# Substitutions in a minibinder against a bacterial phage-related protein

Target, a phage-related protein from bacteria: MKMKVFIDSRIGSFIDNLSEELQADVWEYIKLLEDNGFTLFPPVFKKLSGHKLWELRPKNVRLLLGKIKDGVVVVVGFYKTTNQTPQRHIKLALERMKLWQTK

Starting binder: VDVRRLAAILAALGFSEEDQRDIIEFYLKHRDFFRREHDPESMSLEELERAKRETERLIREAKRSSPRVRSFFLDYLQDVLEDIEREIEERRAQ

The two are predicted to dock like this:
Amino acid sequence: MKMKVFIDSRIGSFIDNLSEELQADVWEYIKLLEDNGFTLFPPVFKKLSGHKLWELRPKNVRLLLGKIKDGVVVVVGFYKTTNQTPQRHIKLALERMKLWQTK
Amino acid sequence: VDVRRLAAILAALGFSEEDQRDIIEFYLKHRDFFRREHDPESMSLEELERAKRETERLIREAKRSSPRVRSFFLDYLQDVLEDIEREIEERRAQ
């Protein structure tokens, strides 16, 4: 059974602003997540320790996602920079996950 | 993750059979590292220093590897090192 991967609408804007090549990379990695679920591995996919979040890693883009009842949802996308801490992205992802998990 | 799934994922990402073999060889050589959940906040300072040296060694090895092995692993290894170094720095500031 394939994993259901939902995309928060706010990620759509981020993806649309990427180059065509990076957009293709993002969709390819989402398909890998659909096909493989949590059997994916670093450097492709990793757990963010201390949080209920995971990270897809297409090239220099990062996609943060979390579990919901029927699968996972991607809630934050950003460009990876060498010296940036992702704390603001983690905080935003957790806030968005709360909305998705409210029922 | 087993070798067959690793190969299938790399093939789906468009890697040639030669690049797949090189990437898989590097992954399996360091399998314990890649399968470990890296959680610096849960580690002692001794554990952090050992993890730092291990990660630095893998970074040097990746830099000496083929361009595809280097590009596939280096960014992840650098992220792991940055997290470890940040935790060490935070402990020493306390």
């Amino acid at each position: 059974m394939k994993m259901k991967v939902f995309i928060d609408s706010r990620i759509g804007s981020f993806i649309d602003n990427l180059s065509e090549e990076l957009q293709a990379d993002v969709w390819e990695y989402i398909k890998l997540l659909e096909d493989n679920g949590f059997t994916l591995f670093p450097p492709v996919f990793k757990k963010l320790s201390g949080h209920k979040l995971w990270e897809l890693r297409p090239k220099n883009v990062r996609l943060l996602l979390g579990k919901i009842k029927d699968g996972v949802v991607v809630v934050v996308g950003f460009y990876k920079t060498t010296n940036q801490t992702p704390q603001r992205h983690i905080k935003l992802a957790l806030e968005r996950m709360k909305l998705w998990q409210t029922k | 993750v087993d070798v067959r799934r690793l190969a299938a994922i790399l093939a789906a990402l468009g890697f040639s059979e030669e690049d797949q073999r090189d990437i898989i060889e590097f992954y399996l050589k360091h399998r314990d590292f890649f399968r470990r959940e890296h959680d610096p906040e849960s580690m002692s300072l001794e554990e952090l220093e050992r993890a730092k040296r291990e990660t630095e060694r893998l970074i040097r090895e990746a830099k000496r590897s083929s361009p595809r092995v280097r590009s596939f692993f280096l960014d992840y290894l650098q992220d792991v090192l940055e997290d470890i170094e940040r935790e060490i720095e935070e402990r020493r500031a306390q």

All structures and binding effects described here come from computational prediction, and none has been measured.

## 1. Binder positions 13, 37 and 75

With p.Leu13Val, p.Glu37Leu and p.Asp75Glu, the modelled interface deteriorates relative to the starting design, which remains the baseline. In binder helix 1, the shorter Val13 still reaches target Tyr29 but no longer Glu28 or Leu32. The binder's loop residue Leu37 rests against target Lys47, without the old salt bridge to it or the hydrogen bond to Ser49. In helix 4, Glu75 keeps its pairing with target Arg62 and trades Arg57 for Lys80. Any of these changes could contribute.

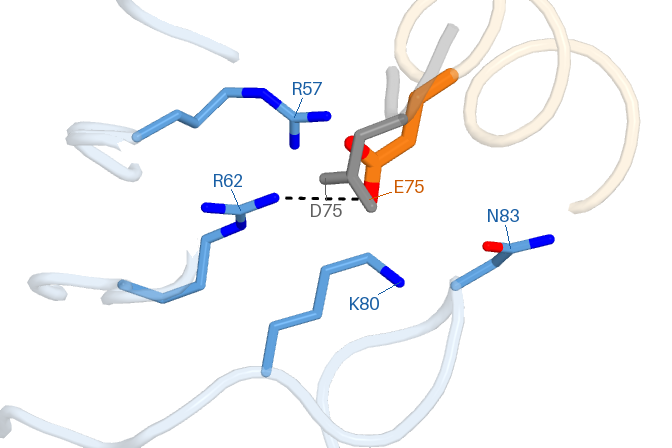
Binder p.Asp75Glu with target Arg57, Arg62, Lys80 and Asn83, showing the old side chain in gray, the new one in orange and target residues in blue. Here and below, any dashes link polar atoms that lie close in one sampled model; the text follows the consensus of the predictions, so the two can differ.

## 2. Binder positions 27, 71 and 72

The modelled interface deteriorates under p.Tyr27Phe, p.Ser71Gly and p.Phe72Tyr, so the baseline stands. Binder Phe72 in helix 4 lies against target Phe41, Pro43 and Val44, whereas tyrosine retains only Pro43. A hydroxyl may fit poorly in this nonpolar patch. Binder residue 27 still meets target Phe41, and residue 71 has no stable contact either way, although glycine could loosen its helix.

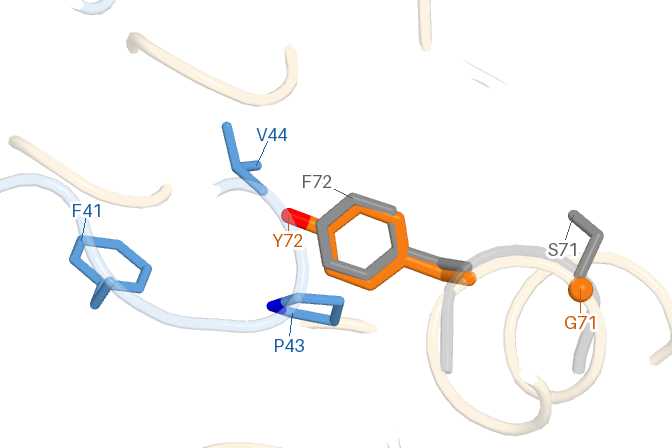
Binder p.Phe72Tyr and p.Ser71Gly with target Phe41, Pro43 and Val44.

## 3. Binder positions 1, 13 and 76

This mutant combines p.Val1Tyr, p.Leu13Asn and p.Tyr76Leu, and the modelled interface deteriorates sharply. It is dropped. The binder cannot be placed reliably, so only the old contacts offer clues. Its Leu13 covers target Glu28, Tyr29 and Leu32, a largely nonpolar contact that asparagine may serve badly. Its Tyr76 spans target Pro42, Pro43 and Lys46, where leucine offers no flat ring. Binder Val1 is peripheral.

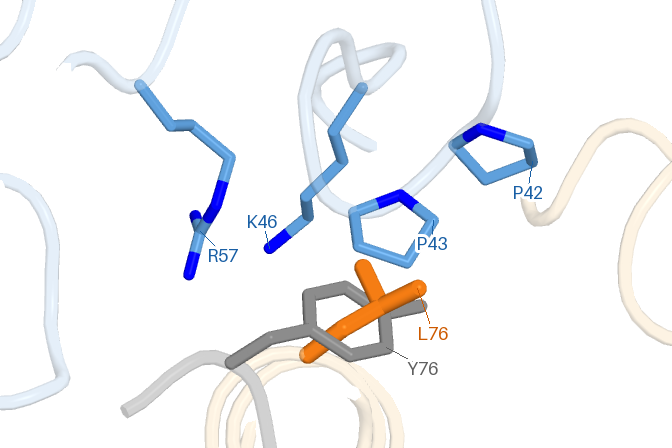
Binder p.Tyr76Leu with target Pro42, Pro43, Lys46 and Arg57.

## 4. Binder positions 72, 76 and 83

A large deterioration of the modelled interface follows p.Phe72Met, p.Tyr76Arg and p.Asp83Asn, and the baseline is kept. The predicted arrangement is too uncertain to give new contacts. Binder helix 4 loses the rings that flank target Pro43, while gaining a positive charge and shedding a negative one near target Lys46. Both poorer packing and charge repulsion are plausible.

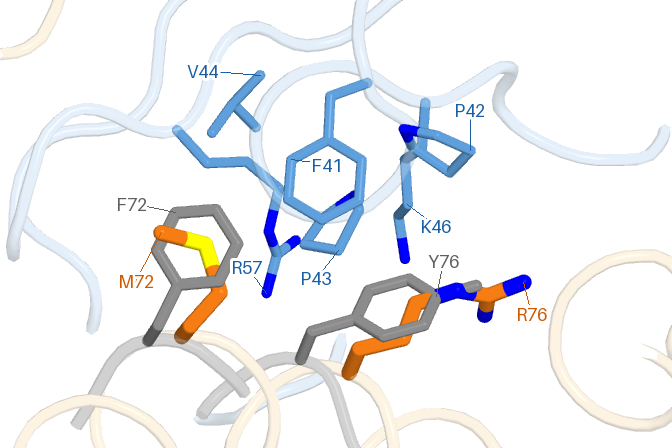
Binder p.Tyr76Arg and p.Phe72Met with target Phe41, Pro42, Pro43, Val44, Lys46 and Arg57.

## 5. Binder positions 1, 72 and 75

With p.Val1Leu, p.Phe72Tyr and p.Asp75Gln, the modelled interface deteriorates severely, and the mutant is set aside. No trustworthy placement emerges. Neutral glutamine cannot reproduce the salt bridges from binder Asp75 to target Arg57 and Arg62. That loss may compound the weaker packing of binder Tyr72 seen in mutant 2.

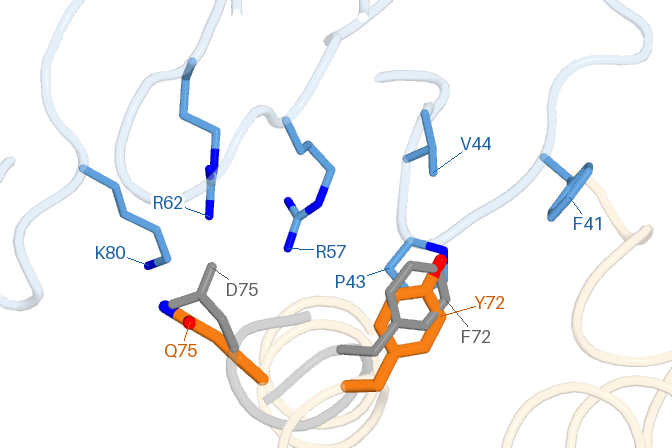
Binder p.Asp75Gln and p.Phe72Tyr with target Phe41, Pro43, Val44, Arg57, Arg62 and Lys80.

## 6. Binder positions 40, 41 and 87

The modelled interface improves with p.Pro40Val, p.Glu41Val and p.Glu87Gln, making this mutant the baseline. Binder loop residues 40 and 41 previously held no stable target contact. Both now form backbone hydrogen bonds with target Ser49, and Val41 also nestles against Gly50. Binder Asp39 bonds to that serine too, while Glu37 and His38 release it and Glu37 loses its bridge to target Lys47.

Replacing proline frees a backbone NH and may let the loop settle differently, though no substitution is tested alone. Binder Gln87 makes no lasting target contact.

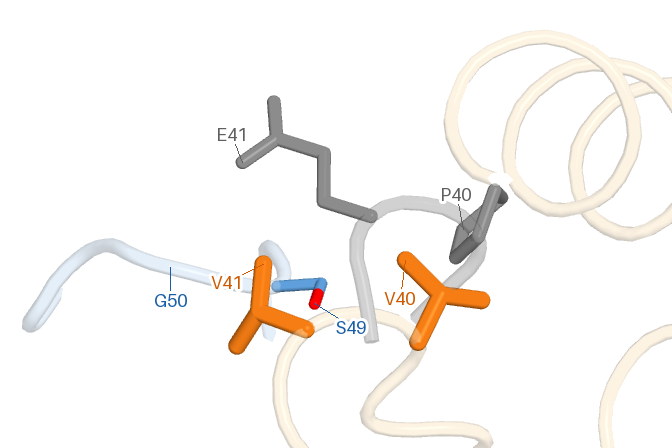
Binder p.Glu41Val and p.Pro40Val with target Ser49 and Gly50.

## 7. Binder positions 6, 72 and 79

Adding p.Leu6Glu, p.Phe72His and p.Asp79Ser makes the modelled interface deteriorate, and mutant 6 stays the baseline. Binder Glu6 puts a charge against the nonpolar ring of target Phe41. The smaller, more polar His72 lets go of target Phe41 and Val44 and only grazes Pro43. Binder Ser79 hydrogen-bonds to target Lys46 and Gln84 but forfeits the Arg57 salt bridge. The new bonds apparently do not offset the combined losses.

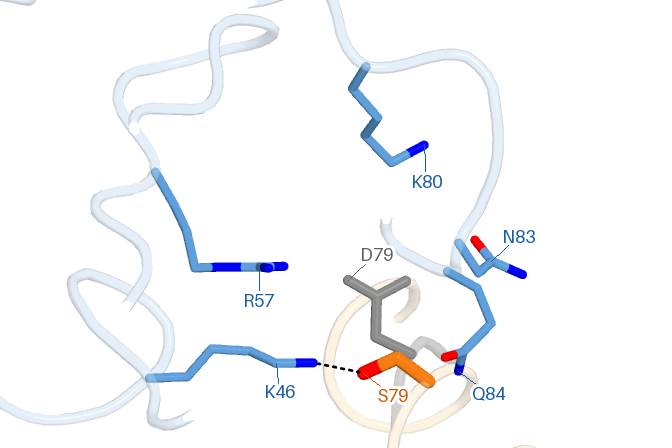
Binder p.Asp79Ser with target Lys46, Arg57, Lys80, Asn83 and Gln84.

## 8. Binder positions 7, 36 and 82

After p.Ala7Leu, p.Arg36Ile and p.Glu82Ala, the modelled interface is essentially unchanged, as is the choice of baseline. Binder residues 7 and 36 have no stable target contact before or after. In helix 4, Ala82 gives up the glutamate's hydrogen bond to target Asn83 and merely brushes Asn83 and Gln84, which suggests that the bond is dispensable.

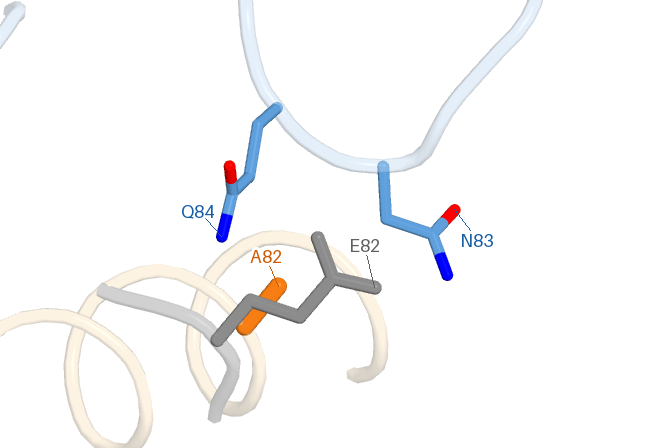
Binder p.Glu82Ala with target Asn83 and Gln84.

## 9. Binder positions 73, 79 and 83

The substitutions p.Phe73Met, p.Asp79Asn and p.Asp83Asn cause the modelled interface to deteriorate and are not retained. Binder Met73 scarcely reaches target Pro43, on which the phenylalanine rested. Neutralizing binder Asp79 and Asp83 removes their salt bridges to target Arg57 and Lys46, respectively. The amides find hydrogen bonds with target Lys46, Asn83 and Gln84, but this basic surface probably prefers charged partners.

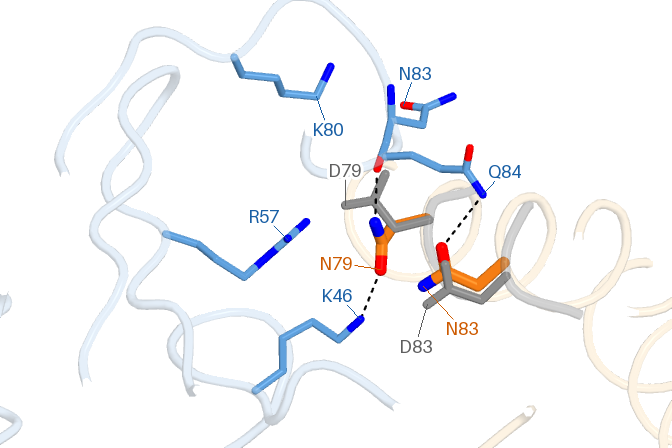
Binder p.Asp79Asn and p.Asp83Asn with target Lys46, Arg57, Lys80, Asn83 and Gln84.

## 10. Binder positions 82, 84 and 86

With p.Glu82Ala, p.Ile84Val and p.Arg86Thr in helix 4, the modelled interface improves, and all are carried into a new baseline. Binder Ala82 loses the hydrogen bond to target Asn83 but now sits against both Asn83 and Gln84. Thr86 preserves the arginine's hydrogen bond to target Gln84, binder Asp83 gains one, and Val84 has no stable target contact.

Shorter side chains may let the helix approach this target loop more closely. Since p.Glu82Ala brings no gain in mutant 8, its effect here may depend on the accompanying substitutions.

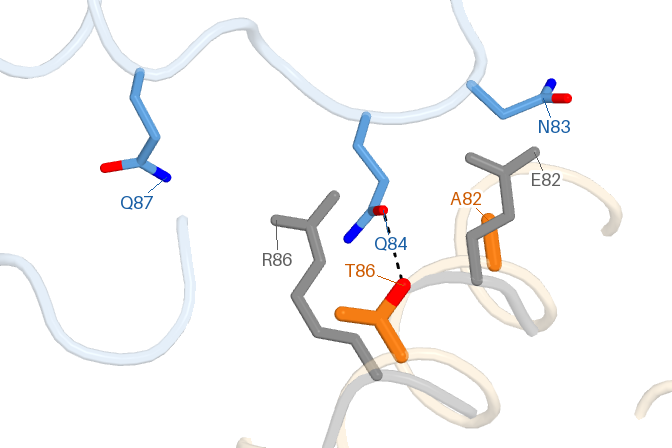
Binder p.Glu82Ala and p.Arg86Thr with target Asn83, Gln84 and Gln87.

## 11. Binder positions 12, 39 and 76

The modelled interface deteriorates on adding p.Ala12His, p.Asp39Ser and p.Tyr76Phe, leaving mutant 10 as the baseline. Binder Phe76 keeps the tyrosine's contacts with target Pro42, Pro43, Lys46 and Arg57, and His12 gains packing against target Leu32. The visible loss is in the binder loop, where Ser39 lacks the aspartate's hydrogen bond to target Ser49 and Val41 loses its backbone bond. A looser loop is a plausible cause, although the missing hydroxyl at 76 could also matter.

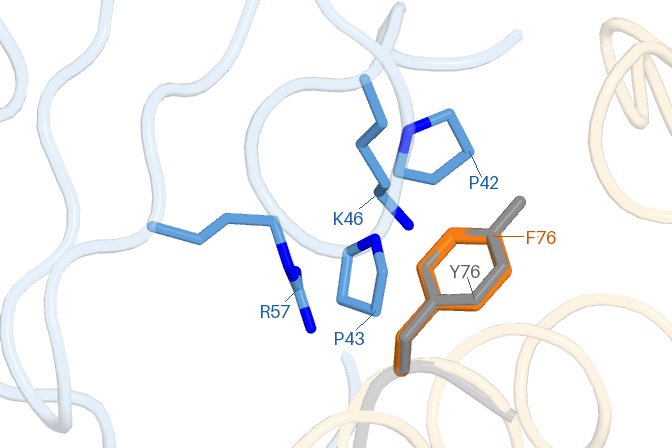
Binder p.Tyr76Phe with target Pro42, Pro43, Lys46 and Arg57.

## 12. Binder positions 9, 37 and 75

Together, p.Ile9Val, p.Glu37Arg and p.Asp75Glu leave the modelled interface about level, and they are not adopted. Binder Val9 holds target Leu32 and Phe41 but loses Asn36. Arg37 brings a like charge near target Lys47, and Glu75 bridges to target Arg62 but no longer to Arg57 or Lys80. The contacts do not explain why these changes cost so little, but keeping nonpolar character at 9 and an acid at 75 may suffice.

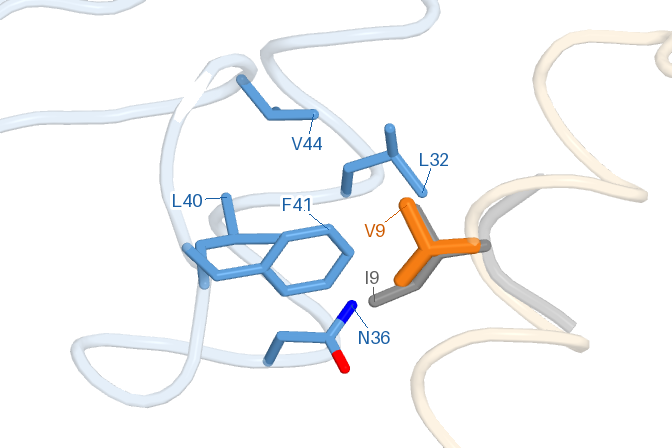
Binder p.Ile9Val with target Leu32, Asn36, Leu40, Phe41 and Val44.

## 13. Binder positions 40, 42 and 68

Little changes in the modelled interface with p.Val40Thr, p.Ser42Glu and p.Arg68Ala, so the baseline holds. Binder Thr40 makes the same backbone hydrogen bond to target Ser49 as valine, consistent with a contact that needs no specific side chain. Binder residues 42 and 68 do not engage the target in either form.

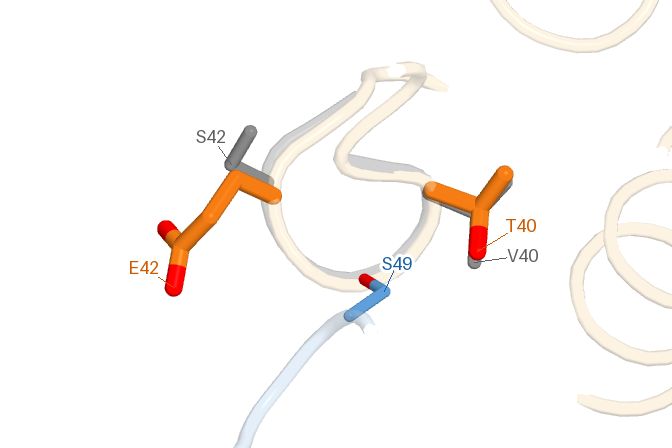
Binder p.Val40Thr and p.Ser42Glu with target Ser49.

## 14. Binder positions 34, 76 and 78

For p.Phe34Met, p.Tyr76Gln and p.Gln78Asp, the modelled interface deteriorates steeply, and the mutant is discarded. Binder Gln76 still meets target Pro42 and Pro43 but loses Lys46 and Arg57. An aromatic face can lie along those long basic side chains in a way that glutamine probably cannot. Binder residues 34 and 78 remain marginal contacts of target Pro42 and Asn83, leaving position 76 the likeliest cause.

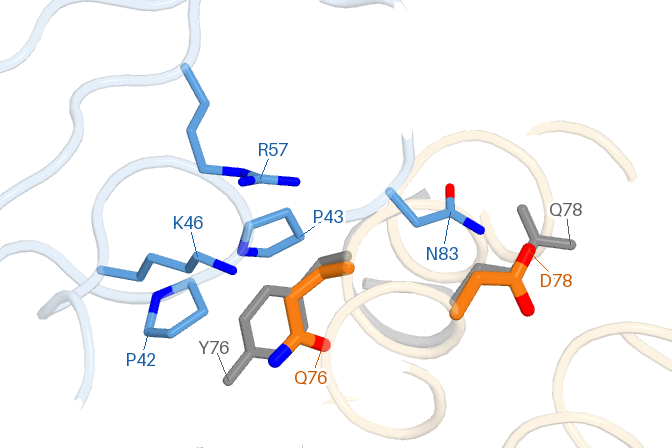
Binder p.Tyr76Gln and p.Gln78Asp with target Pro42, Pro43, Lys46, Arg57 and Asn83.

## 15. Binder positions 6, 13 and 27

The mutant carrying p.Leu6Arg, p.Leu13His and p.Tyr27Phe shows a large deterioration of the modelled interface and is not kept. Its contact partners give little explanation: binder Arg6 still meets target Phe41, His13 adds Glu28 to Tyr29 and Leu32, and Phe27 adds Pro43, although binder Phe72 loses Phe41. The cost may lie in partly burying charged and polar groups where leucines covered a hydrophobic surface.

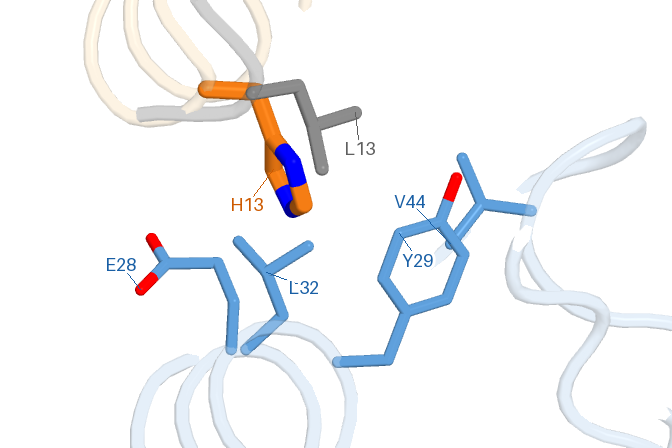
Binder p.Leu13His with target Glu28, Tyr29, Leu32 and Val44.

## 16. Binder positions 9, 72 and 82

With p.Ile9Tyr, p.Phe72Tyr and p.Ala82Asn, the modelled interface deteriorates greatly, and the baseline is retained. Binder Tyr9 adds contact with target Leu40 and a hydrogen bond to Asn36, though its bulk may strain the fit. Binder Tyr72 again keeps Pro43 while losing target Phe41 and Val44, echoing mutant 2. Binder Asn82 touches target Gln84 but no longer Asn83.

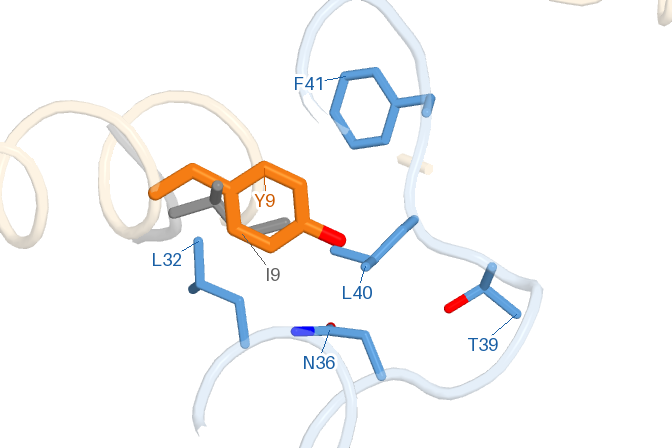
Binder p.Ile9Tyr with target Leu32, Asn36, Thr39, Leu40 and Phe41.

## 17. Binder positions 33, 35 and 49

The modelled interface holds roughly steady under p.Phe33Trp, p.Arg35Ala and p.Glu49Arg, and none is carried forward. These positions in binder helices 2 and 3 lack stable target contacts before and after, which probably explains their tolerance. Binder Phe34 settles against target Pro42 without evident benefit.

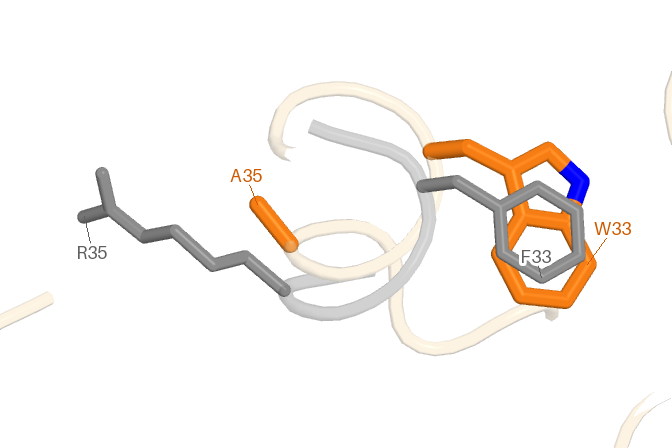
Binder p.Phe33Trp and p.Arg35Ala, with no target residue near enough to draw.

## 18. Binder positions 5, 13 and 40

Introducing p.Arg5Gln, p.Leu13Phe and p.Val40Ala makes the modelled interface deteriorate, so the baseline stays. Binder Gln5 gains hydrogen bonds to target Asn36 and Thr39, Phe13 extends to target Glu28, and Ala40 keeps the backbone bond to target Ser49. Meanwhile, binder Ile9 loses target Asn36 and binder Glu37 loses target Lys47. The larger ring may displace helix 1, but the contacts give no clear explanation.

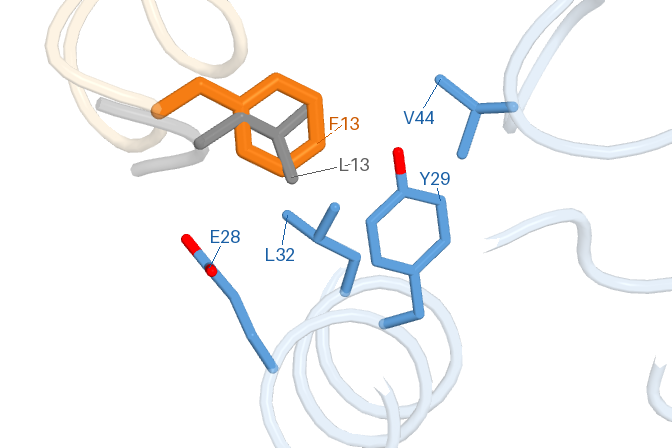
Binder p.Leu13Phe with target Glu28, Tyr29, Leu32 and Val44.

## 19. Binder positions 31, 36 and 45

With p.Arg31Gln, p.Arg36Ile and p.Leu45Met, the modelled interface is much the same, and the baseline is unchanged. None of these binder residues, in helix 2, the following loop and helix 3, holds a stable target contact. Binder Asp79 comes near the like-charged target Glu55 without an obvious penalty.

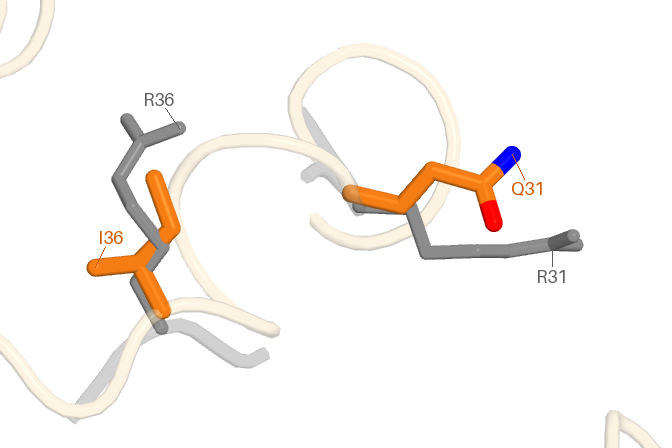
Binder p.Arg31Gln and p.Arg36Ile, with no target residue close enough to show.

## The resulting design

Mutant 10 is the best design overall, with a confidently modelled interface that improves greatly on the start. It carries p.Pro40Val, p.Glu41Val, p.Glu82Ala, p.Ile84Val, p.Arg86Thr and p.Glu87Gln.

Final binder: VDVRRLAAILAALGFSEEDQRDIIEFYLKHRDFFRREHDVVSMSLEELERAKRETERLIREAKRSSPRVRSFFLDYLQDVLADVETQIEERRAQ

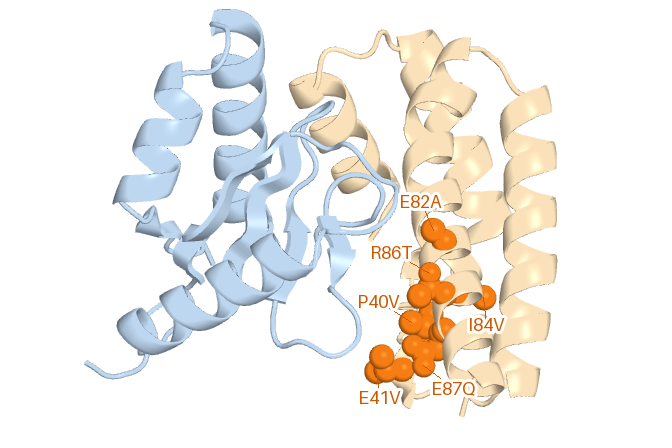
The final complex, with the target in pale blue, the binder in pale orange and side chains that differ from the start as orange spheres.

## What the predictions favor

Because substitutions always come in groups, these preferences are inferences. Over target Tyr29, Leu32 and Phe41, the predictions favor aliphatic binder side chains: leucine at 6 and 13, and isoleucine or valine at 9. Around target Phe41 to Val44, they favor binder rings, namely Tyr27, Phe72, Phe73 and Tyr76, the last also reaching target Lys46 and Arg57. Every mutant that alters binder position 6, 13, 72 or 76 fares worse.

The target's Lys46, Arg57, Arg62 and Lys80 are best met by acids at binder positions 75, 79 and 83. At target Ser49, the favored binder loop offers Asp39 and backbone hydrogen bonds from positions 40 and 41, with valine or threonine at 40. Near target Asn83 and Gln84, the compact binder residues Ala82 and Thr86 are favored in combination.

The predictions argue against charged or polar replacements on the hydrophobic face, tyrosine at binder position 9 or 72, losing the ring at 76, and neutralizing the acids of helix 4. Added contacts alone do not ensure a better modelled interface, and mutants that change only positions away from the target make little difference.